Engineer: The target is a response regulator from Alphaproteobacteria, possibly a single domain of it: MQKKILIVEDNALNLRLFNDLLAAEGYDTVTSNGEGDIAGLARTTRPDLIVMDMRLAQNDGLETTRRIKRDETTRAIPVIAITGCAMAGDEERIMATGCADYLTKPVTLQGFLSSVRRHMH

The starting minibinder is: DARRERREYLRFAFEQAKEAIRSTSDQDEREDFLESFLRLVRHLRPSLDDDTKELVLRYARKLRRIVYD

Backbone model:
């Protein structure tokens, strides 16, 4: 059974890049551009892991993560946060939502894949 | 045009790798960014036409020069 990853990113080229990198590692992927009901998508697709870019144009990545972690059907799904901001306090805010890990851009292949492997159940 | 979009995507991936390499002085990280690009190319290669295969080889050579120069 192939593990499934939900990738949430509103930049089309970044979304394609993350998708291709994970597919190259043998994962099944579901992509979202960050619009609409992301928590609902997680409920229906039941991914094994979620990669969440915290800077989404239409939605708040932190609030979306909180919704996922409050829902009994999805709260067990690990969420890896990706952010372009590394200011003091940002890590604490992100981790307080219940994220399993937090990665800053630019994301190295090793850092990205290591985080995925470490948190994939 | 699917060919044009694919070449634009590959250029984007190349520029991201180049920028990442230039953002650090850690040689292991620079080599990791290069490997990220090479792994992506290897994954996509079966779907590329001959001219696009040549293009990504030129990108790979440029990145290798930057990493080891």
């Amino acid at each position: 059974m192939q593990k499934k990853i939900l990738i949430v990113e509103d930049n089309a080229l970044n979304l394609r890049l993350f998708n291709d990198l994970l597919a190259a590692e043998g994962y099944d992927t579901v992509t979202s551009n960050g619009e609409g009901d992301i928590a609902g998508l997680a409920r229906t697709t039941r991914p094994d892991l979620i990669v969440m870019d915290m800077r989404l144009a239409q939605n708040d990545g932190l609030e979306t993560t909180r919704r996922i972690k409050r829902d009994e059907t999805t709260r067990a799904i690990p969420v890896i946060a990706i952010t372009g901001c590394a200011m003091a306090g940002d890590e604490e805010r992100i981790m307080a939502t219940g994220c399993a890990d937090y990665l800053t851009k630019p994301v190295t292949l090793q850092g990205f894949l290591s985080s995925v492997r470490r948190h994939m159940h | 045009d699917a060919r044009r979009e694919r070449r634009e995507y590959l250029r984007f991936a190349f520029e991201q790798a180049k920028e990442a390499i230039r953002s650090t002085s850690d040689q292991d990280e620079r080599e990791d960014f290069l490997e990220s690009f090479l792994r992506l190319v290897r994954h996509l290669r079966p779907s590329l036409d001959d001219d696009t295969k040549e293009l990504v080889l030129r990108y790979a050579r440029k990145l290798r020069r930057i990493v080891y120069d």

Analyst: All structures and binding changes here are computed predictions, not measurements.

Engineer: How is E35Q/R39Q expected to bind relative to the starting design?

Analyst: Likely far worse. On the binder's second helix, Arg39 forms a salt bridge with target Glu25, while Glu35 only grazes target Leu109. The candidate has no reliable pose. Losing the charge pair is a plausible cause, but the two mutations can't be separated.

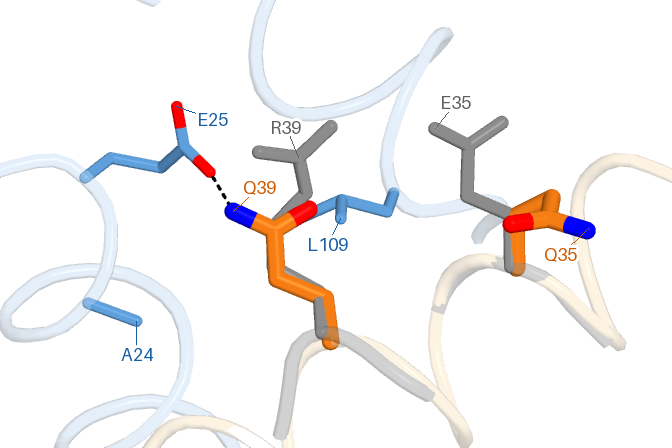
E35Q/R39Q near target Ala24, Glu25 and Leu109, with old side chains gray, new ones orange and target residues blue. These views use one predicted model apiece and draw its polar contacts as dashes; the text follows the consensus of the predictions, so the two can differ.

Engineer: Does L44F improve predicted binding?

Analyst: No, it makes it much worse. Binder Leu44, on the second helix, has only glancing contact with target Asp20, and with phenylalanine no convincing complex emerges. So small a contact doesn't explain the loss, though the ring may disturb the binder's own packing.

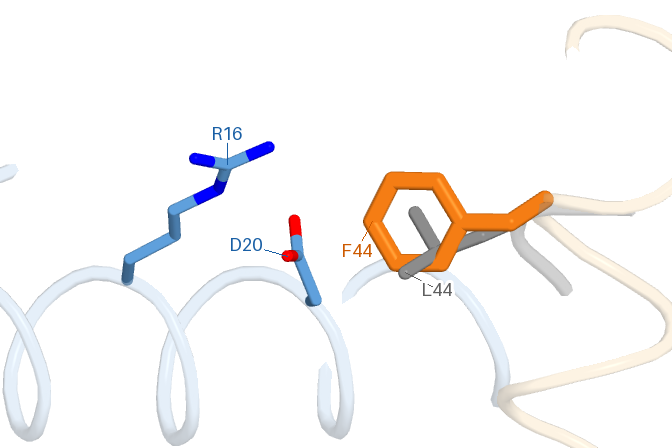
L44F with target Arg16 and Asp20.

Engineer: Does F33W/L40W bring about stronger binding in the model?

Analyst: No, predicted binding weakens sharply. On the second helix, binder Phe33 lies against the target's Pro106 to Thr108 loop, and binder Leu40 against target Asp20. With two tryptophans the placement becomes uncertain, perhaps because one or both are too bulky. The starting design remains the running best.

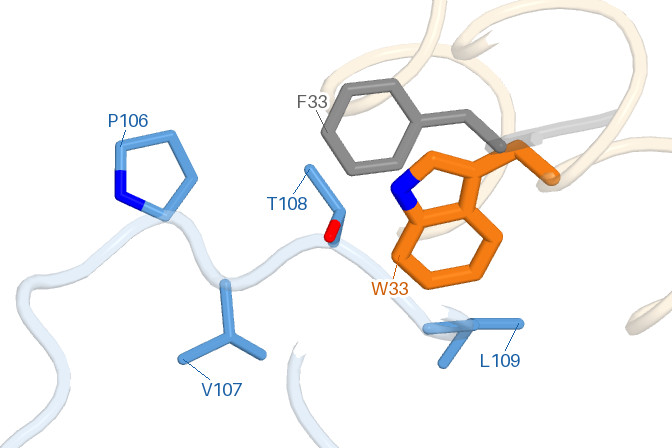
F33W beside target Pro106, Val107, Thr108 and Leu109.

Engineer: Is S36I expected to impair binding?

Analyst: No, it improves predicted binding and becomes the running best. Binder Ser36, midway along the second helix, rests on target Leu109, whereas isoleucine reaches target Leu21. A branched hydrocarbon probably suits this leucine-rich patch better than a small hydroxyl group.

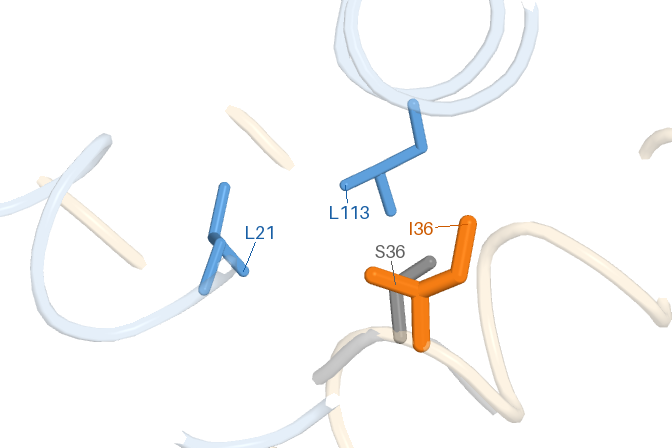
S36I with target Leu21 and Leu113, the old binder overlaid on the new pose.

Engineer: Is R7A/E29A worth pursuing for binding?

Analyst: No, it is predicted to bind worse than the running best. Binder positions 7 and 29, on the first and second helices, make no consistent contact with the target before or after, so the contacts leave this result unexplained.

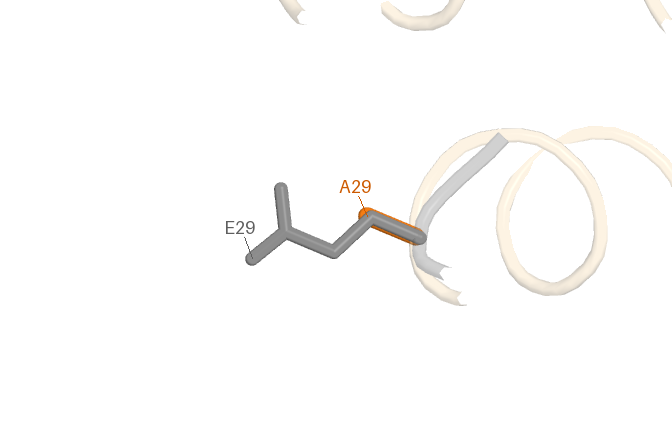
E29A, the old binder overlaid on the new pose, with no target residue near enough to draw.

Engineer: Does predicted binding rise after R3K/H43F?

Analyst: Yes, it rises, and both mutations carry forward. Binder position 3, early in the first helix, has no lasting target contact either way. On the second helix, binder His43 covers target Ala23 and Ala24, and phenylalanine keeps both while adding target Asp20. A nonpolar ring plausibly suits those alanine methyl groups, although its contribution isn't isolated.

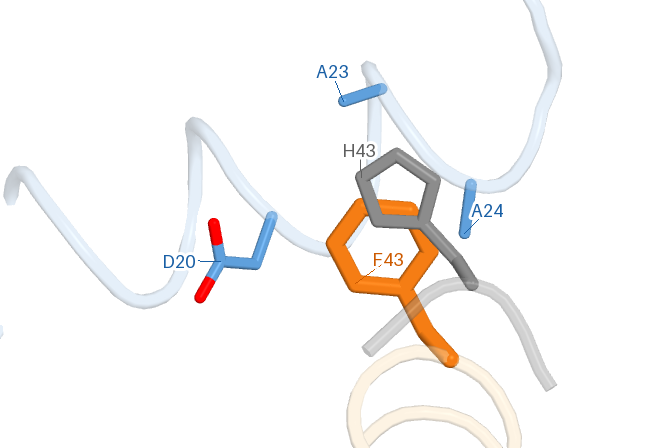
H43F against target Asp20, Ala23 and Ala24.

Engineer: What is the expected outcome of R39L/F43Y relative to the running best?

Analyst: Binding is likely impaired. Binder Leu39 trades the salt bridge to target Glu25 for packing on target Ala24 and Leu109, and binder Glu35 loses its contact with that leucine. Binder Tyr43 touches the same residues as phenylalanine. The new packing may not repay the lost charge pair, but the tyrosine hydroxyl could also carry a cost.

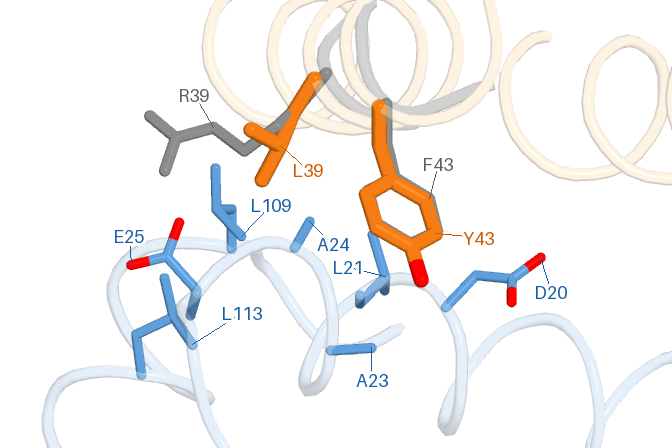
R39L/F43Y with target Asp20, Ala23, Ala24, Glu25 and Leu109.

Engineer: Does D32W/R39Q improve binding in the model?

Analyst: No, predicted binding is far worse, with no dependable pose. Binder Asp32, on the second helix, sits against target Thr108 and Leu109 and hydrogen bonds to the backbone of target Leu109 and Gln110. Tryptophan can't accept those bonds, and glutamine removes the charge facing target Glu25. Either could be responsible.

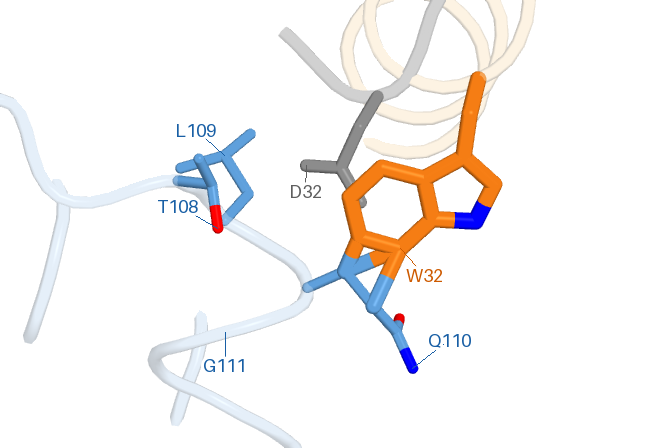
D32W beside target Thr108, Leu109, Gln110 and Gly111.

Engineer: Is F12K/D32E predicted to bind more strongly than the running best?

Analyst: No, it is expected to bind much more weakly, and its position on the target is unresolved. Binder Phe12, on the first helix, packs against target Leu13 and Asn14, so lysine puts a charge at a partly greasy site. Glutamate keeps binder Asp32's charge, but its extra length may misalign the backbone hydrogen bonds.

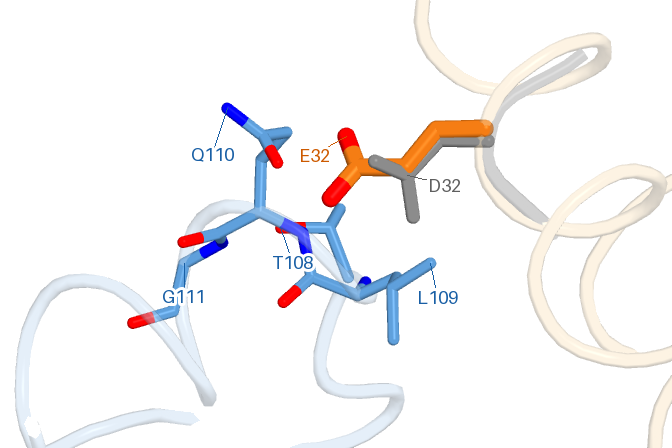
D32E near target Thr108, Leu109 and Gln110, the candidate overlaid on the earlier pose.

Engineer: Does Y9E/R39K impair predicted binding?

Analyst: Yes, severely, and no credible pose remains. Binder Tyr9, on the first helix, spreads over target Leu13, Arg16, Leu17 and Asp20, hydrogen bonding to the Arg16 backbone and to Asp20. Glutamate removes the ring and may repel that aspartate. Lysine preserves the charge at binder position 39, but this pairing can't show whether it substitutes for arginine.

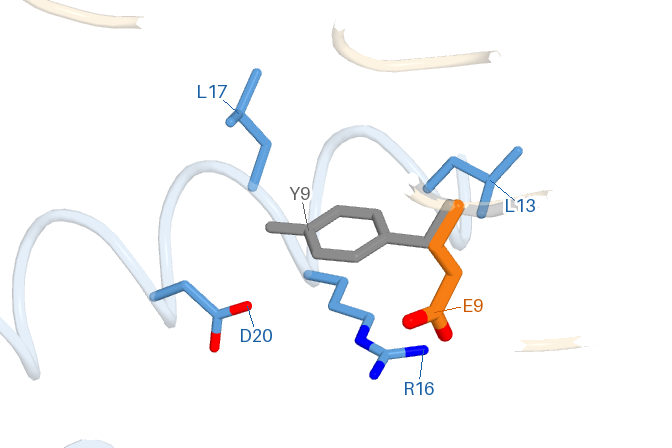
Y9E with target Leu13, Arg16, Leu17 and Asp20, the candidate overlaid on the earlier pose.

Engineer: Is F12Y/F43M worth pursuing?

Analyst: No, its predicted binding is far worse. Binder Tyr12 packs on target Leu13 and Leu17 and hydrogen bonds to target Asn14. However, binder Met43 keeps only target Asp20, giving up both alanines, and binder Tyr9 loses its bond to the target Arg16 backbone. Those losses may outweigh the new hydrogen bond.

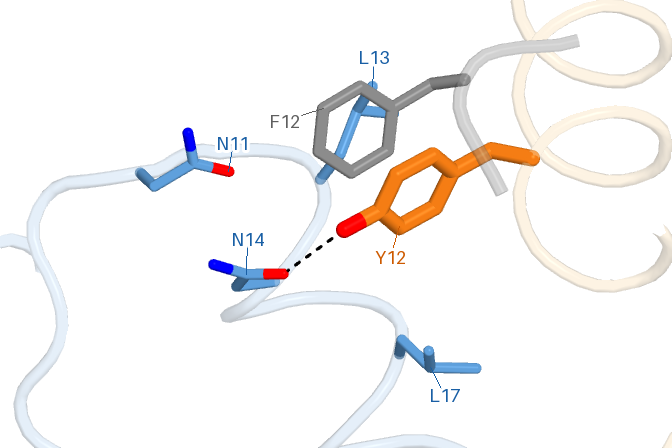
F12Y among target Asn11, Leu13, Asn14 and Leu17.

Engineer: Does binding rise in the prediction after E19R/F33A?

Analyst: Yes, it rises greatly, making this the running best. Binder Glu19, on the first helix, has no regular target contact, but arginine packs on target Pro106. Shrinking binder Phe33 to alanine gives up target Pro106 and Thr108, leaving only a light touch on target Leu109 and Gln110.

The pose also shifts. Binder Phe12 and Gln16 gain target Leu17, and binder Ala20 moves from target Pro106 to Thr108. Binder Tyr9 stops packing on target Asp20, and binder Asp32 leaves target Thr108. Removing the ring may let the helices settle more closely while arginine covers the proline, but neither mutation can be credited alone.

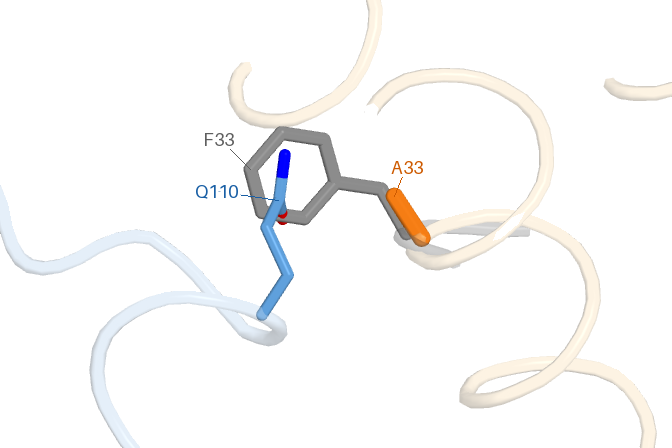
F33A near target Gln110, the old binder overlaid on the new pose.

Engineer: How should A17V/S23E compare with the running best?

Analyst: It likely binds worse. On the first helix, binder position 17 just brushes target Leu109 either way, and Glu23 skims target Pro106 as well as the Thr108 that serine brushes. Binder Ala33 gains target Gln110, but binder Arg19 loses target Pro106, and binder Ala20 loses both target Thr108 and its backbone hydrogen bond to Gln110. The larger side chains may nudge the helix off this loop.

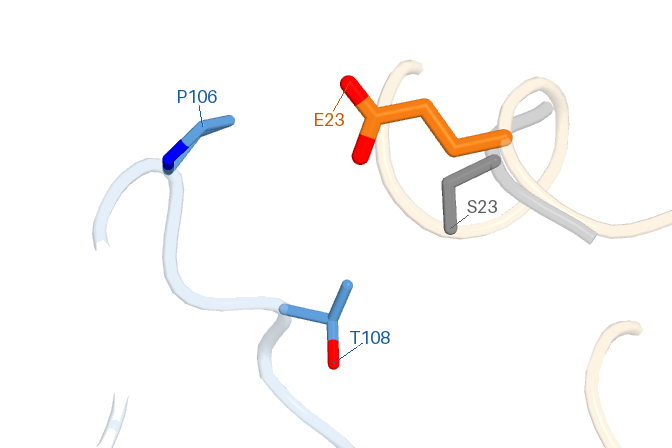
S23E near target Pro106 and Thr108.

Engineer: Does A20S improve predicted binding?

Analyst: No, it's roughly neutral, so alanine stays. Binder Ser20 keeps the packing on target Thr108 and the backbone bond to target Gln110, and adds packing and a backbone-directed hydrogen bond at target Leu109. That bond may merely offset the cost of taking a hydroxyl out of water.

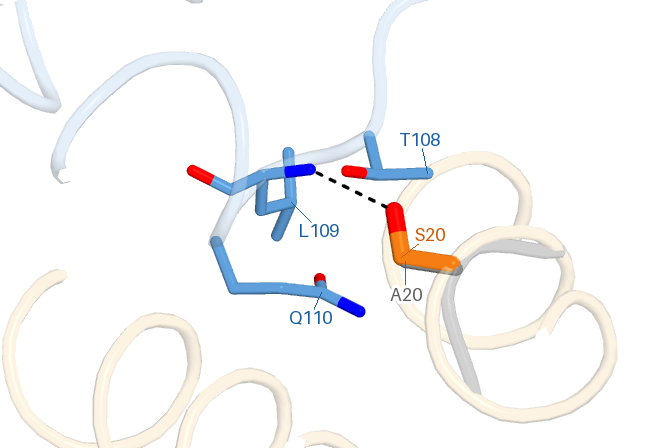
A20S with target Thr108, Leu109 and Gln110.

Engineer: Does A17L bring about stronger modelled binding?

Analyst: No, it weakens it greatly. Binder Leu17 does pack on target Leu109, which alanine hardly reaches, but binder Arg19, Ala20 and Asp32 lose their packing on target Pro106, Thr108 and Gln110, respectively. Leucine probably acts as a wedge, consistent with the earlier valine candidate.

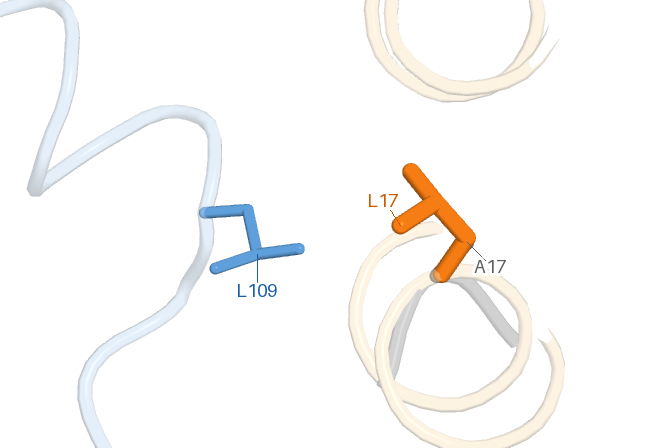
A17L against target Leu109.

Engineer: Is D32E/F43H expected to impair binding?

Analyst: No, predicted binding is about the same, and the running best stands. Binder Glu32 keeps aspartate's contact with target Gln110 and adds a salt bridge to target Arg117. Binder His43 covers target Ala23 and Ala24 as phenylalanine does, and binder Tyr9 regains packing on target Asp20. Both mutations may be tolerated in this pose, or their effects may cancel.

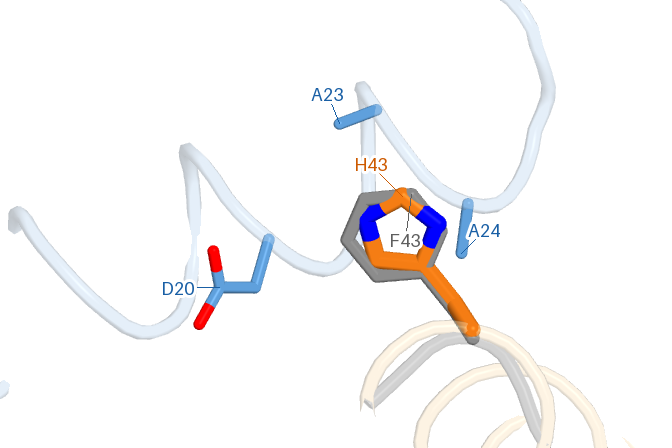
F43H with target Asp20, Ala23 and Ala24.

Engineer: Is Y9D/A17W worth pursuing for binding?

Analyst: No, it is predicted to bind far worse and finds no trustworthy pose. Aspartate removes binder Tyr9's ring from target Leu13, Arg16 and Leu17 and puts an acid near target Asp20. Tryptophan adds bulk at binder position 17, where even leucine seems too large. Both are plausible causes.

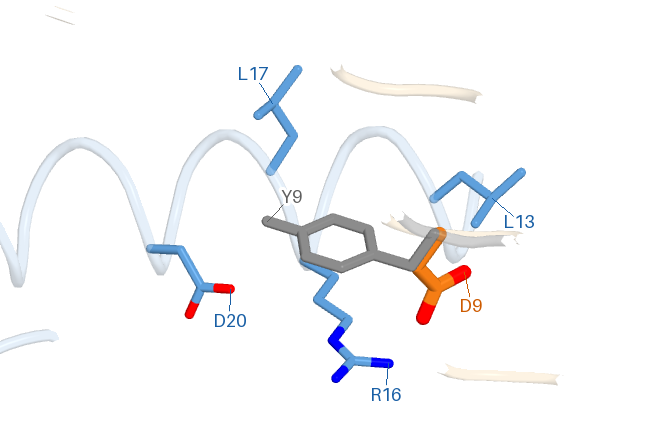
Y9D with target Leu13, Arg16, Leu17 and Asp20, the candidate overlaid on the earlier pose.

Engineer: Which design is best overall?

Analyst: The one carrying R3K/E19R/F33A/S36I/H43F, which has a confidently modelled interface and far better predicted binding than the start: DAKRERREYLRFAFEQAKRAIRSTSDQDEREDALEIFLRLVRFLRPSLDDDTKELVLRYARKLRRIVYD

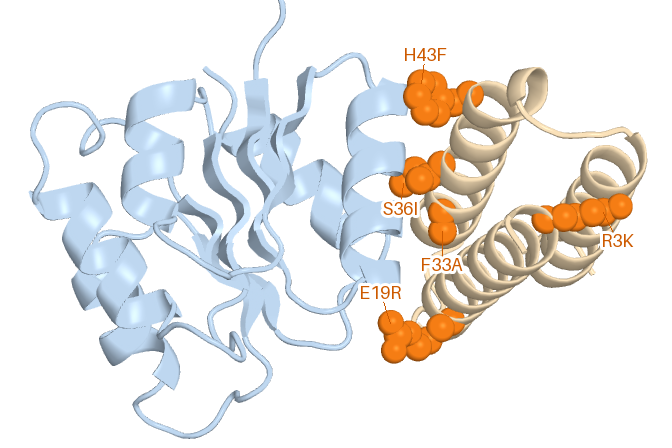
The final complex, with the target pale blue, the binder pale orange and side chains that differ from the start as orange spheres.

Engineer: What does this target want from a binder?

Analyst: The predictions favor aromatic residues at binder positions 9 and 12, with tyrosine and phenylalanine covering target Leu13 and Leu17 and the tyrosine hydrogen bonding to target Asp20. They favor nonpolar packing from binder Ile36, finally seated on target Leu109, Gln110 and Leu113, and from binder Leu40 on target Asp20 and Leu21. A ring at binder position 43 suits target Ala23 and Ala24.

Binder Arg39 pairs with target Glu25, and every candidate replacing it fares worse, though always with a second mutation. Around the target's Pro106 to Gln110 stretch, the predictions favor binder Arg19 together with Ala33, small residues at 17 and 20, and an acid at 32.

They argue against bulk at binder position 17, phenylalanine at 44 and, less certainly, charges at 9 or 12 and tryptophans in the interface. An extra contact is no gain if it displaces its neighbors.